The binder, an antibody Fv, covers a surface of Gp12 from Pseudomonadota made of short strands, their adjoining loops and the edge of a helix.

Target sequence: MMKYRYTGPSSGVTLADGTEVLLWPDRVVELPEAHDYVKTLVALKHLHAEPEVVGVSTSRRKNTSDGKTEVSSGS

Starting design: VH: EVQLVESGAEVKKPGSSVKVSCKASGGTFSKYHFSWVRQAPGQGLEWMGRIFPELGITRYAQKFQGRVTITADESTSTAYMELSSLRSEDTAVYYCARSLHPYTLLPLGYWGQGTTVTVSS VL: QSALTQPASVSGSLGQSVTISCTGTSSDVGGYIDVSWYQQHPGKAPNLMIYDTTRQSGVSNRFSGSKSGNTASLTISGLQAEDEADYYCSSLLSLDSVVFGGGTKLTVL

A model of the two together, with the target as the first chain:
Amino acid sequence: MMKYRYTGPSSGVTLADGTEVLLWPDRVVELPEAHDYVKTLVALKHLHAEPEVVGVSTSRRKNTSDGKTEVSSGS
Amino acid sequence: EVQLVESGAEVKKPGSSVKVSCKASGGTFSKYHFSWVRQAPGQGLEWMGRIFPELGITRYAQKFQGRVTITADESTSTAYMELSSLRSEDTAVYYCARSLHPYTLLPLGYWGQGTTVTVSS
Amino acid sequence: QSALTQPASVSGSLGQSVTISCTGTSSDVGGYIDVSWYQQHPGKAPNLMIYDTTRQSGVSNRFSGSKSGNTASLTISGLQAEDEADYYCSSLLSLDSVVFGGGTKLTVL
Repeated sequence: MMKYRYTGPSSGVTLADGTEVLLWPDRVVELPEAHDYVKTLVALKHLHAEPEVVGVSTSRRKNTSDGKTEVSSGS
Repeated sequence: EVQLVESGAEVKKPGSSVKVSCKASGGTFSKYHFSWVRQAPGQGLEWMGRIFPELGITRYAQKFQGRVTITADESTSTAYMELSSLRSEDTAVYYCARSLHPYTLLPLGYWGQGTTVTVSS
Repeated sequence: QSALTQPASVSGSLGQSVTISCTGTSSDVGGYIDVSWYQQHPGKAPNLMIYDTTRQSGVSNRFSGSKSGNTASLTISGLQAEDEADYYCSSLLSLDSVVFGGGTKLTVL
């Protein structure tokens, strides 16, 4: 399962286990990356992968905006 | 080429049932959602329900709960809609429609030619 | 009444542009709407024209879709006589509820 932001028209998807997921504009959903439907929506530019947040802020990777030390504690 | 061919026009009495068929070609039948949409004379489009044939999953609009049954036969690539306890207000053209992409329910990419059902006493 | 509101009719002259609106109620999607558009000629089945802002295969680039807030719009440029038809927007309210707008009759003058 991977997090995606949906940007297409309101719709829904039926997964292999029979679970149905509602797809609303600008909402984040969890979908299996390997599913053919997910691949189709990515190709149509209706799904966009969302960055995964781990215990450390991912904002320090490439988008740290502050002069504040990204190695916060070491500064 | 995707084609949806519906069964012929029907004239029914109040209180009876009607079963409309929708034979699909083009693509893998079981992996697409099929919806039924009706249109009363001079009126707009009204969604009735849908089926995902591979798993037999059905959903019905609240207005039709208890009166509509949607089924599918994978061996003949045919979806069916049965509406029971017919009333004059059920006089309409009944369309089947297939989703544009596998697994999704919208948009409705392909439509049958429509089946006219007339309910009169 | 549908949760999607369309004008009952619009008109335009040959070669002009027209815009057909589709407005969701304020409570249905939190202020954002994205729909599919269907064209229906008299006596014929509806045809998918646009979903989101994507034209269906075979649809002229004279047709375009846009959205702002809870209003989606279909714009038809370079009007031709064959564009005279009924137009419906559609969206999903829930897994059990697909809705259509009331439809807009386009008259080409």

Binder residues are labelled heavy or light and numbered sequentially along each chain, not by an antibody scheme. All structures and effects are computed predictions, and none has been checked by experiment. Each step is compared with the reference, the best design up to that point.

The first step, heavy I57T, changes a CDR-H2 residue resting on target Gly18. The variant is predicted to keep about the same affinity, and the reference stands. Threonine makes no lasting contact, which suggests that this packing contributes little.

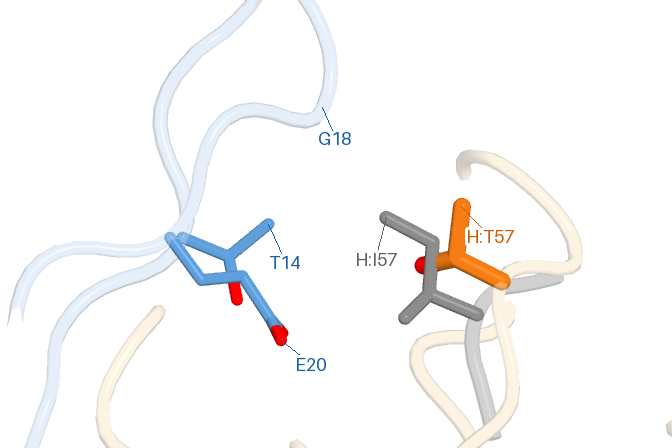
Heavy I57T is shown with the old side chain in gray, the new one in orange, and target Thr14, Gly18 and Glu20 in blue. Only one of the repeated predictions is pictured each time, with dashes for its possible hydrogen bonds; the text counts only contacts that most of the models share.

Heavy H101L + light L93Y replaces a histidine lying against target Leu44 and a leucine grazing target Trp24. The pair makes the Fv bind better in the model and becomes the reference. Heavy Leu101 meets target Tyr37, light Tyr93 still only grazes target Trp24, and light Asp34 gains a hydrogen bond to target Ser10. Leucine may suit the aromatic surface, but neither mutation can be credited alone.

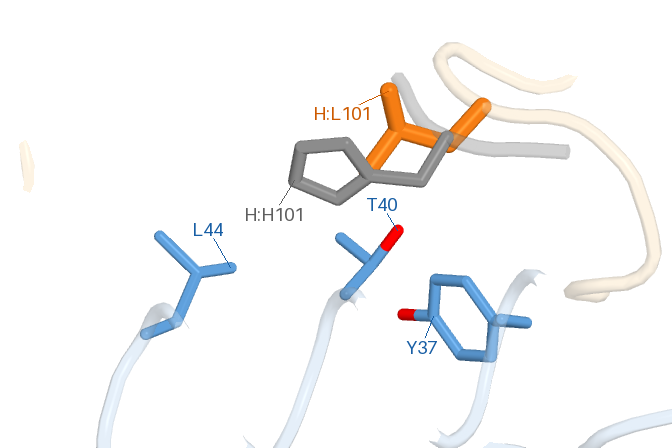
Heavy H101L is shown with target Tyr37, Thr40 and Leu44.

Heavy L55K + light L95F changes two leucines: the first skims target Thr14 to Ala16 and Gly18, and the second contacts target Glu20 and Leu22. Carrying both, the binder is greatly impaired in predicted binding. No reliable pose emerges, so contacts cannot explain the loss.

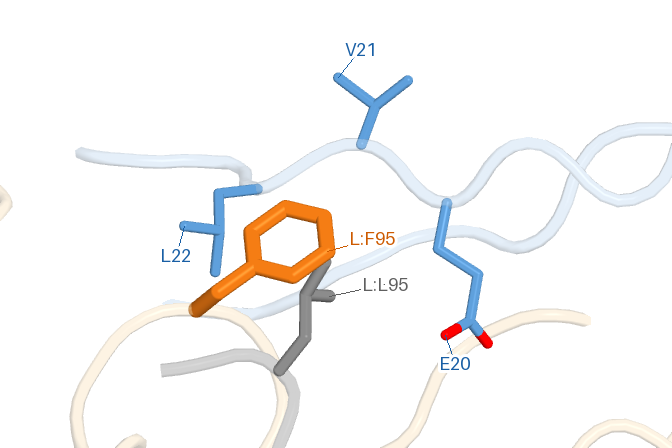
Light L95F, laid onto the earlier design's pose, is shown with target Glu20, Val21 and Leu22.

Heavy L106F alters a CDR-H3 residue whose backbone hydrogen-bonds to target Ser11. The mutation is classed as roughly neutral for computed affinity and is not kept. The bond persists, as is plausible for one made by the main chain.

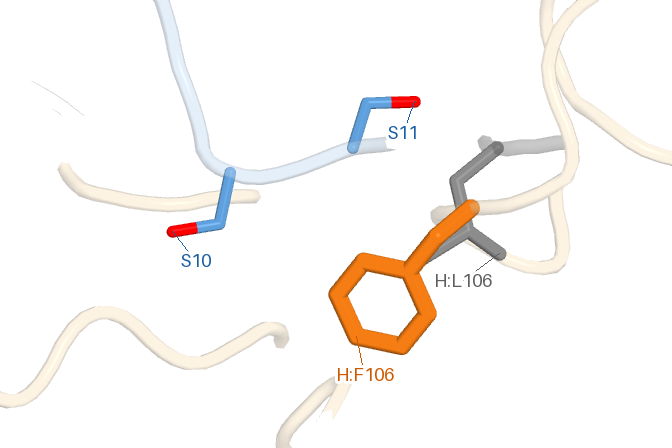
Heavy L106F appears beside target Ser10 and Ser11.

Light D34S replaces a CDR-L1 aspartate that touches and hydrogen-bonds to target Ser10. The change is predicted to stabilize binding and joins the reference. Serine sits against target Pro9 and Ser10; a small, uncharged group probably costs less to bury against this loop than a carboxylate.

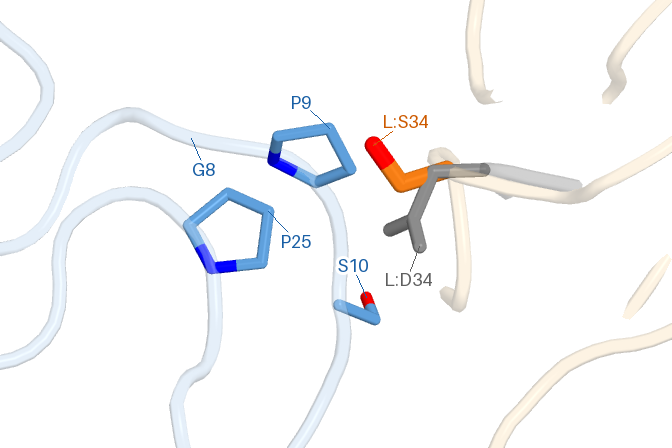
Light D34S is drawn with target Gly8, Pro9, Ser10 and Pro25.

Heavy L55K alone changes the leucine skimming target Thr14 to Ala16 and Gly18. The variant is expected to roughly match the reference's affinity and is not adopted. Lysine bonds to the backbone of target Ala16, perhaps gaining little over bonding to water. This tolerance points to light L95F in the earlier loss, although the reference has since changed.

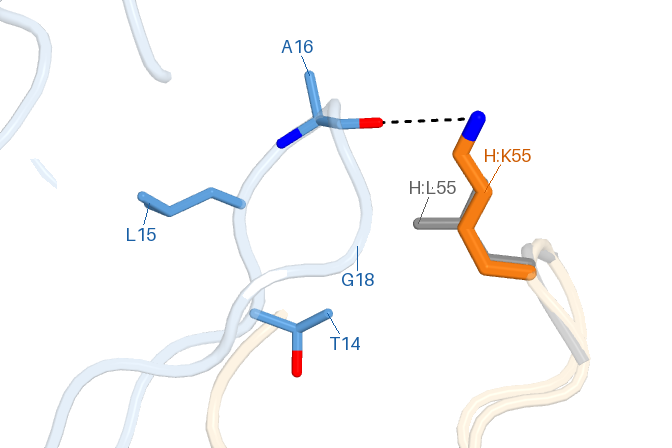
Heavy L55K is shown with target Thr14, Leu15, Ala16 and Gly18.

Light L92F enlarges a CDR-L3 leucine seated on target Ser11 and Leu22. In the model, it makes the Fv bind worse. Phenylalanine keeps both partners and also reaches target Ser10 and Trp24, so lost contacts are not the explanation; the ring may crowd the site.

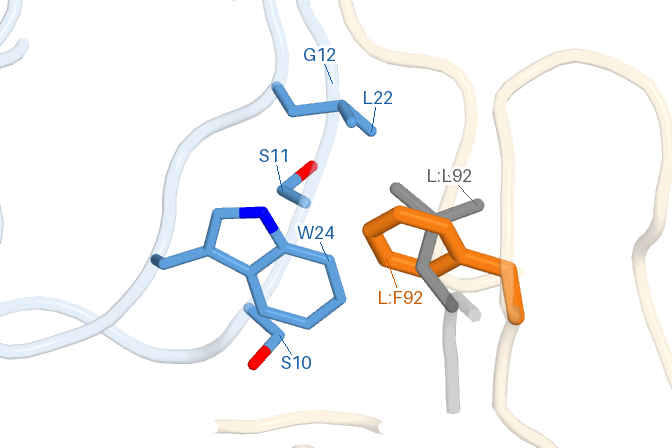
Light L92F appears among target Ser10, Ser11, Leu22 and Trp24.

Heavy L105V shortens a leucine that covers target Gly12 and pairs with it backbone to backbone. With valine, the binder is impaired in predicted binding. Both interactions survive, and light Ser91 gains a hydrogen bond to target Ser10, leaving the cause unclear. A short, beta-branched side chain may cover the glycine less well.

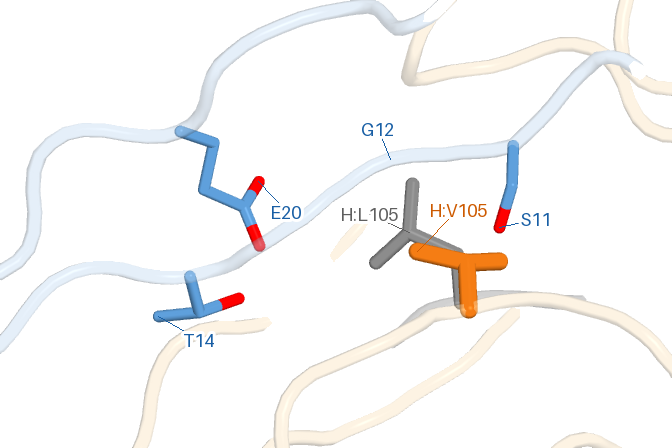
Heavy L105V is drawn with target Ser11, Gly12, Thr14 and Glu20.

Heavy F52S + light D52F changes residues lying against target Thr14 and Pro9, respectively. The computation classes the pair as strongly affinity-reducing. Heavy Ser52 scarcely reaches target Thr14, while light Phe52 stays on target Pro9. Among other adjustments, heavy Leu101 moves from target Tyr37 to Leu44. Losing the ring over the threonine is a plausible cause, but the mutations are not separated.

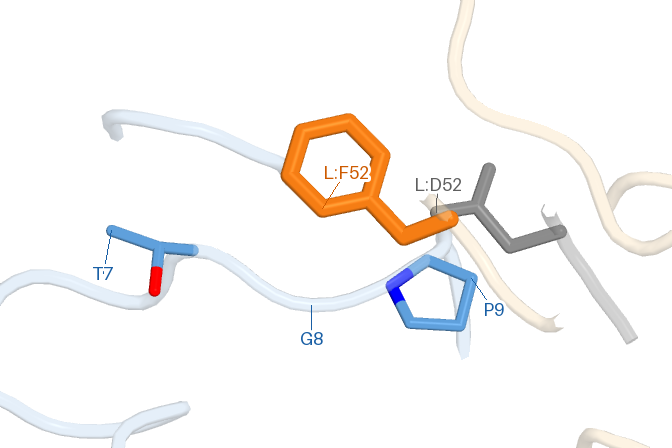
Light D52F is shown with target Thr7, Gly8 and Pro9.

Light S34Y replaces the serine next to target Pro9 and Ser10. The change is predicted to destabilize binding severely. Tyrosine contacts target Pro25 instead, the pose shifts, and heavy Thr104 loses hydrogen bonds to target Ser11 and Gly12. With serine ahead of both aspartate and tyrosine, this position appears to suit a small, neutral residue.

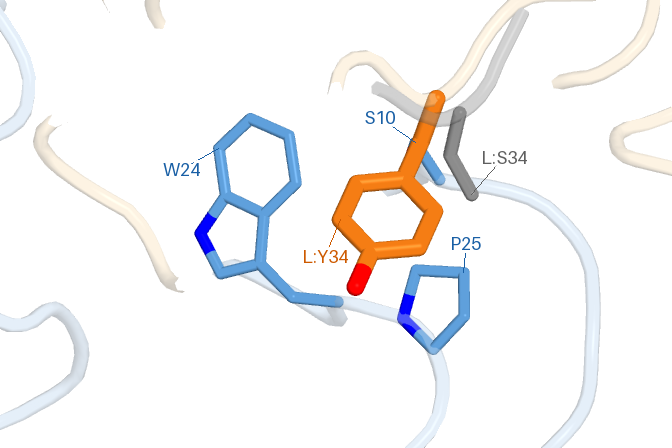
Light S34Y is shown with target Ser10, Trp24 and Pro25, with the old binder laid onto the new pose.

Heavy H33N + heavy I57V alters a histidine hydrogen-bonded to target Thr14 and the isoleucine on target Gly18. The variant is expected to lose affinity. Asparagine only brushes target Thr14 and Glu20, whereas valine contacts target Gly18 and Glu20. Since heavy position 57 tolerated threonine, the missing hydrogen bond is the likelier cause, though it is not isolated.

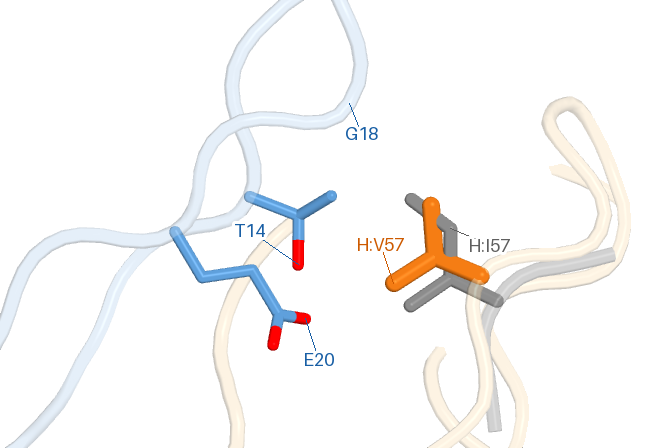
Heavy I57V appears with target Thr14, Gly18 and Glu20.

Heavy L105K puts a positive charge in place of the leucine over target Gly12. It makes the Fv bind far worse in the model. Lysine retains the glycine contacts and forms a salt bridge with target Glu20, but the pose moves and heavy Arg50 and Arg59 lose their own bridges to that glutamate. The lysine seems to displace better-placed partners.

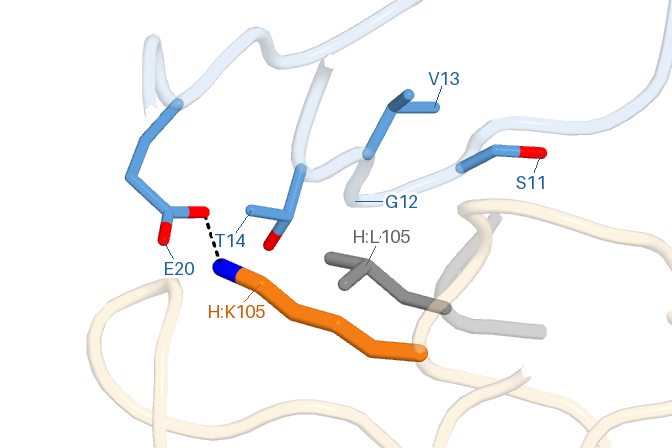
Heavy L105K is drawn with target Ser11, Gly12, Val13, Thr14 and Glu20.

Heavy R59N changes one of the CDR-H2 arginines paired with target Glu20. Carrying it, the binder falls far below the reference in predicted binding. The model cannot place the variant with confidence, but a short, neutral asparagine presumably cannot replace the salt bridge.

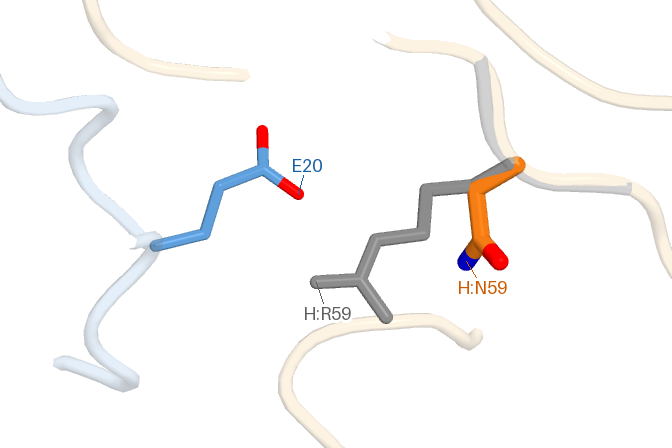
Heavy R59N, laid onto the earlier design's pose, is shown with target Glu20.

Heavy L106F returns in a reference where the leucine only brushes target Ser10 and Ser11. It is classed as affinity-enhancing in the model and is carried forward. Heavy Phe106 makes a backbone hydrogen bond to target Ser11, and light Tyr51 gains one to the backbone of target Ser10, while heavy Thr104 loses its bonds to target Ser11 and Gly12. The earlier neutral step lacked light D34S, so the benefit appears to depend on that serine.

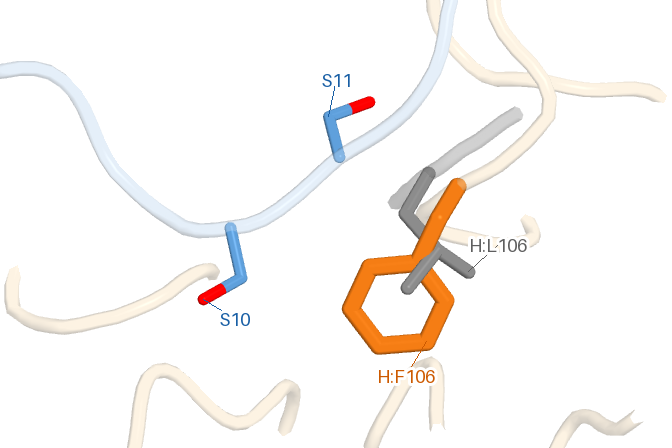
Heavy L106F is shown with target Ser10 and Ser11.

Heavy R59N is repeated on this reference, where the arginine still bridges to target Glu20. The predicted effect is destabilizing for binding. Asparagine holds no steady contact, the pose shifts, and heavy Leu105 and Phe106 lose their backbone bonds to the target. The salt bridge may therefore help keep CDR-H3 aligned.

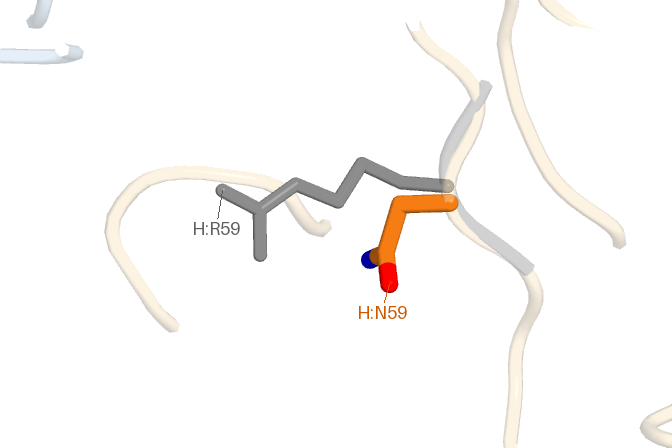
Heavy R59N is shown with the old binder laid onto the new pose and no target residue near enough to draw.

Heavy R59S + light Y51L changes the same partner of target Glu20 and a framework tyrosine that touches target Pro9 and bonds to target Ser10. The variant is predicted to lose much affinity. Neither new residue stays in contact, the pose moves, and light Asp52 leaves target Pro9. The result fits a need for the arginine, although the tyrosine's share is unknown.

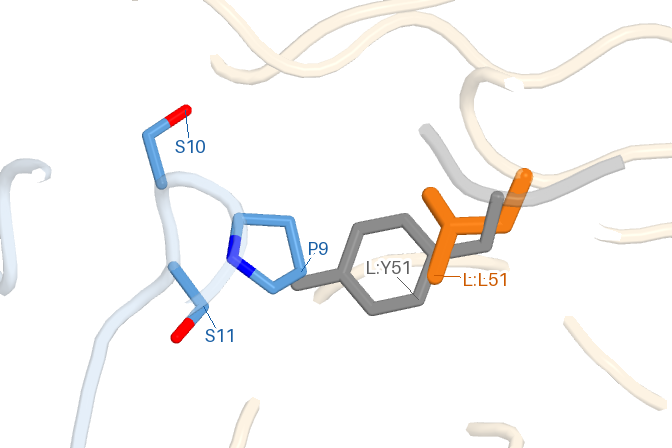
Light Y51L appears with target Pro9, Ser10 and Ser11.

The best design carries heavy H101L + heavy L106F + light D34S + light L93Y. It is predicted to bind far better than the start, with a confidently modelled interface.

Final design: VH: EVQLVESGAEVKKPGSSVKVSCKASGGTFSKYHFSWVRQAPGQGLEWMGRIFPELGITRYAQKFQGRVTITADESTSTAYMELSSLRSEDTAVYYCARSLLPYTLFPLGYWGQGTTVTVSS VL: QSALTQPASVSGSLGQSVTISCTGTSSDVGGYISVSWYQQHPGKAPNLMIYDTTRQSGVSNRFSGSKSGNTASLTISGLQAEDEADYYCSSLYSLDSVVFGGGTKLTVL

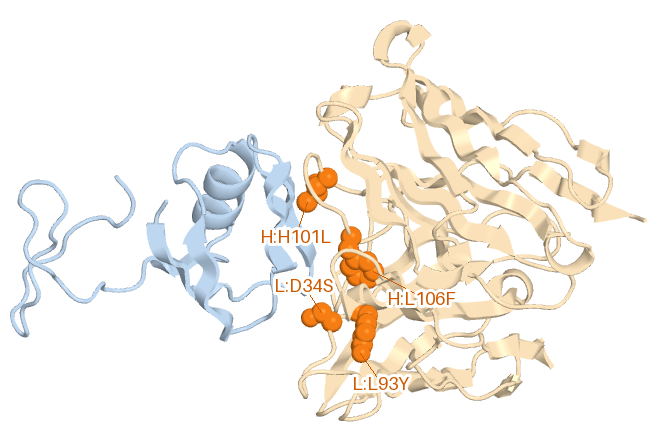
The final complex is shown with the target in pale blue, the binder in pale orange and side chains that differ from the start as orange spheres.

Against Gp12, the predictions favor heavy Arg50 and Arg59 paired with target Glu20, and a CDR-H3 whose backbone bonds to target Thr14, Gly12 and Ser11 through heavy Tyr103, Leu105 and Phe106. They favor a small, neutral residue at light 34 beside target Pro9 and Ser10, together with phenylalanine at heavy 106, and leucines at heavy 105 and light 92. Paired mutations give less certain support to heavy His33 and Phe52 at target Thr14, light Tyr51 at target Pro9, and heavy Leu101 with light Tyr93. Heavy 55 and 57 tolerate the single changes tried. The predictions disfavor aromatic rings at light 34, 92 and probably 95, valine or a competing positive charge at heavy 105, and removal of heavy Arg59.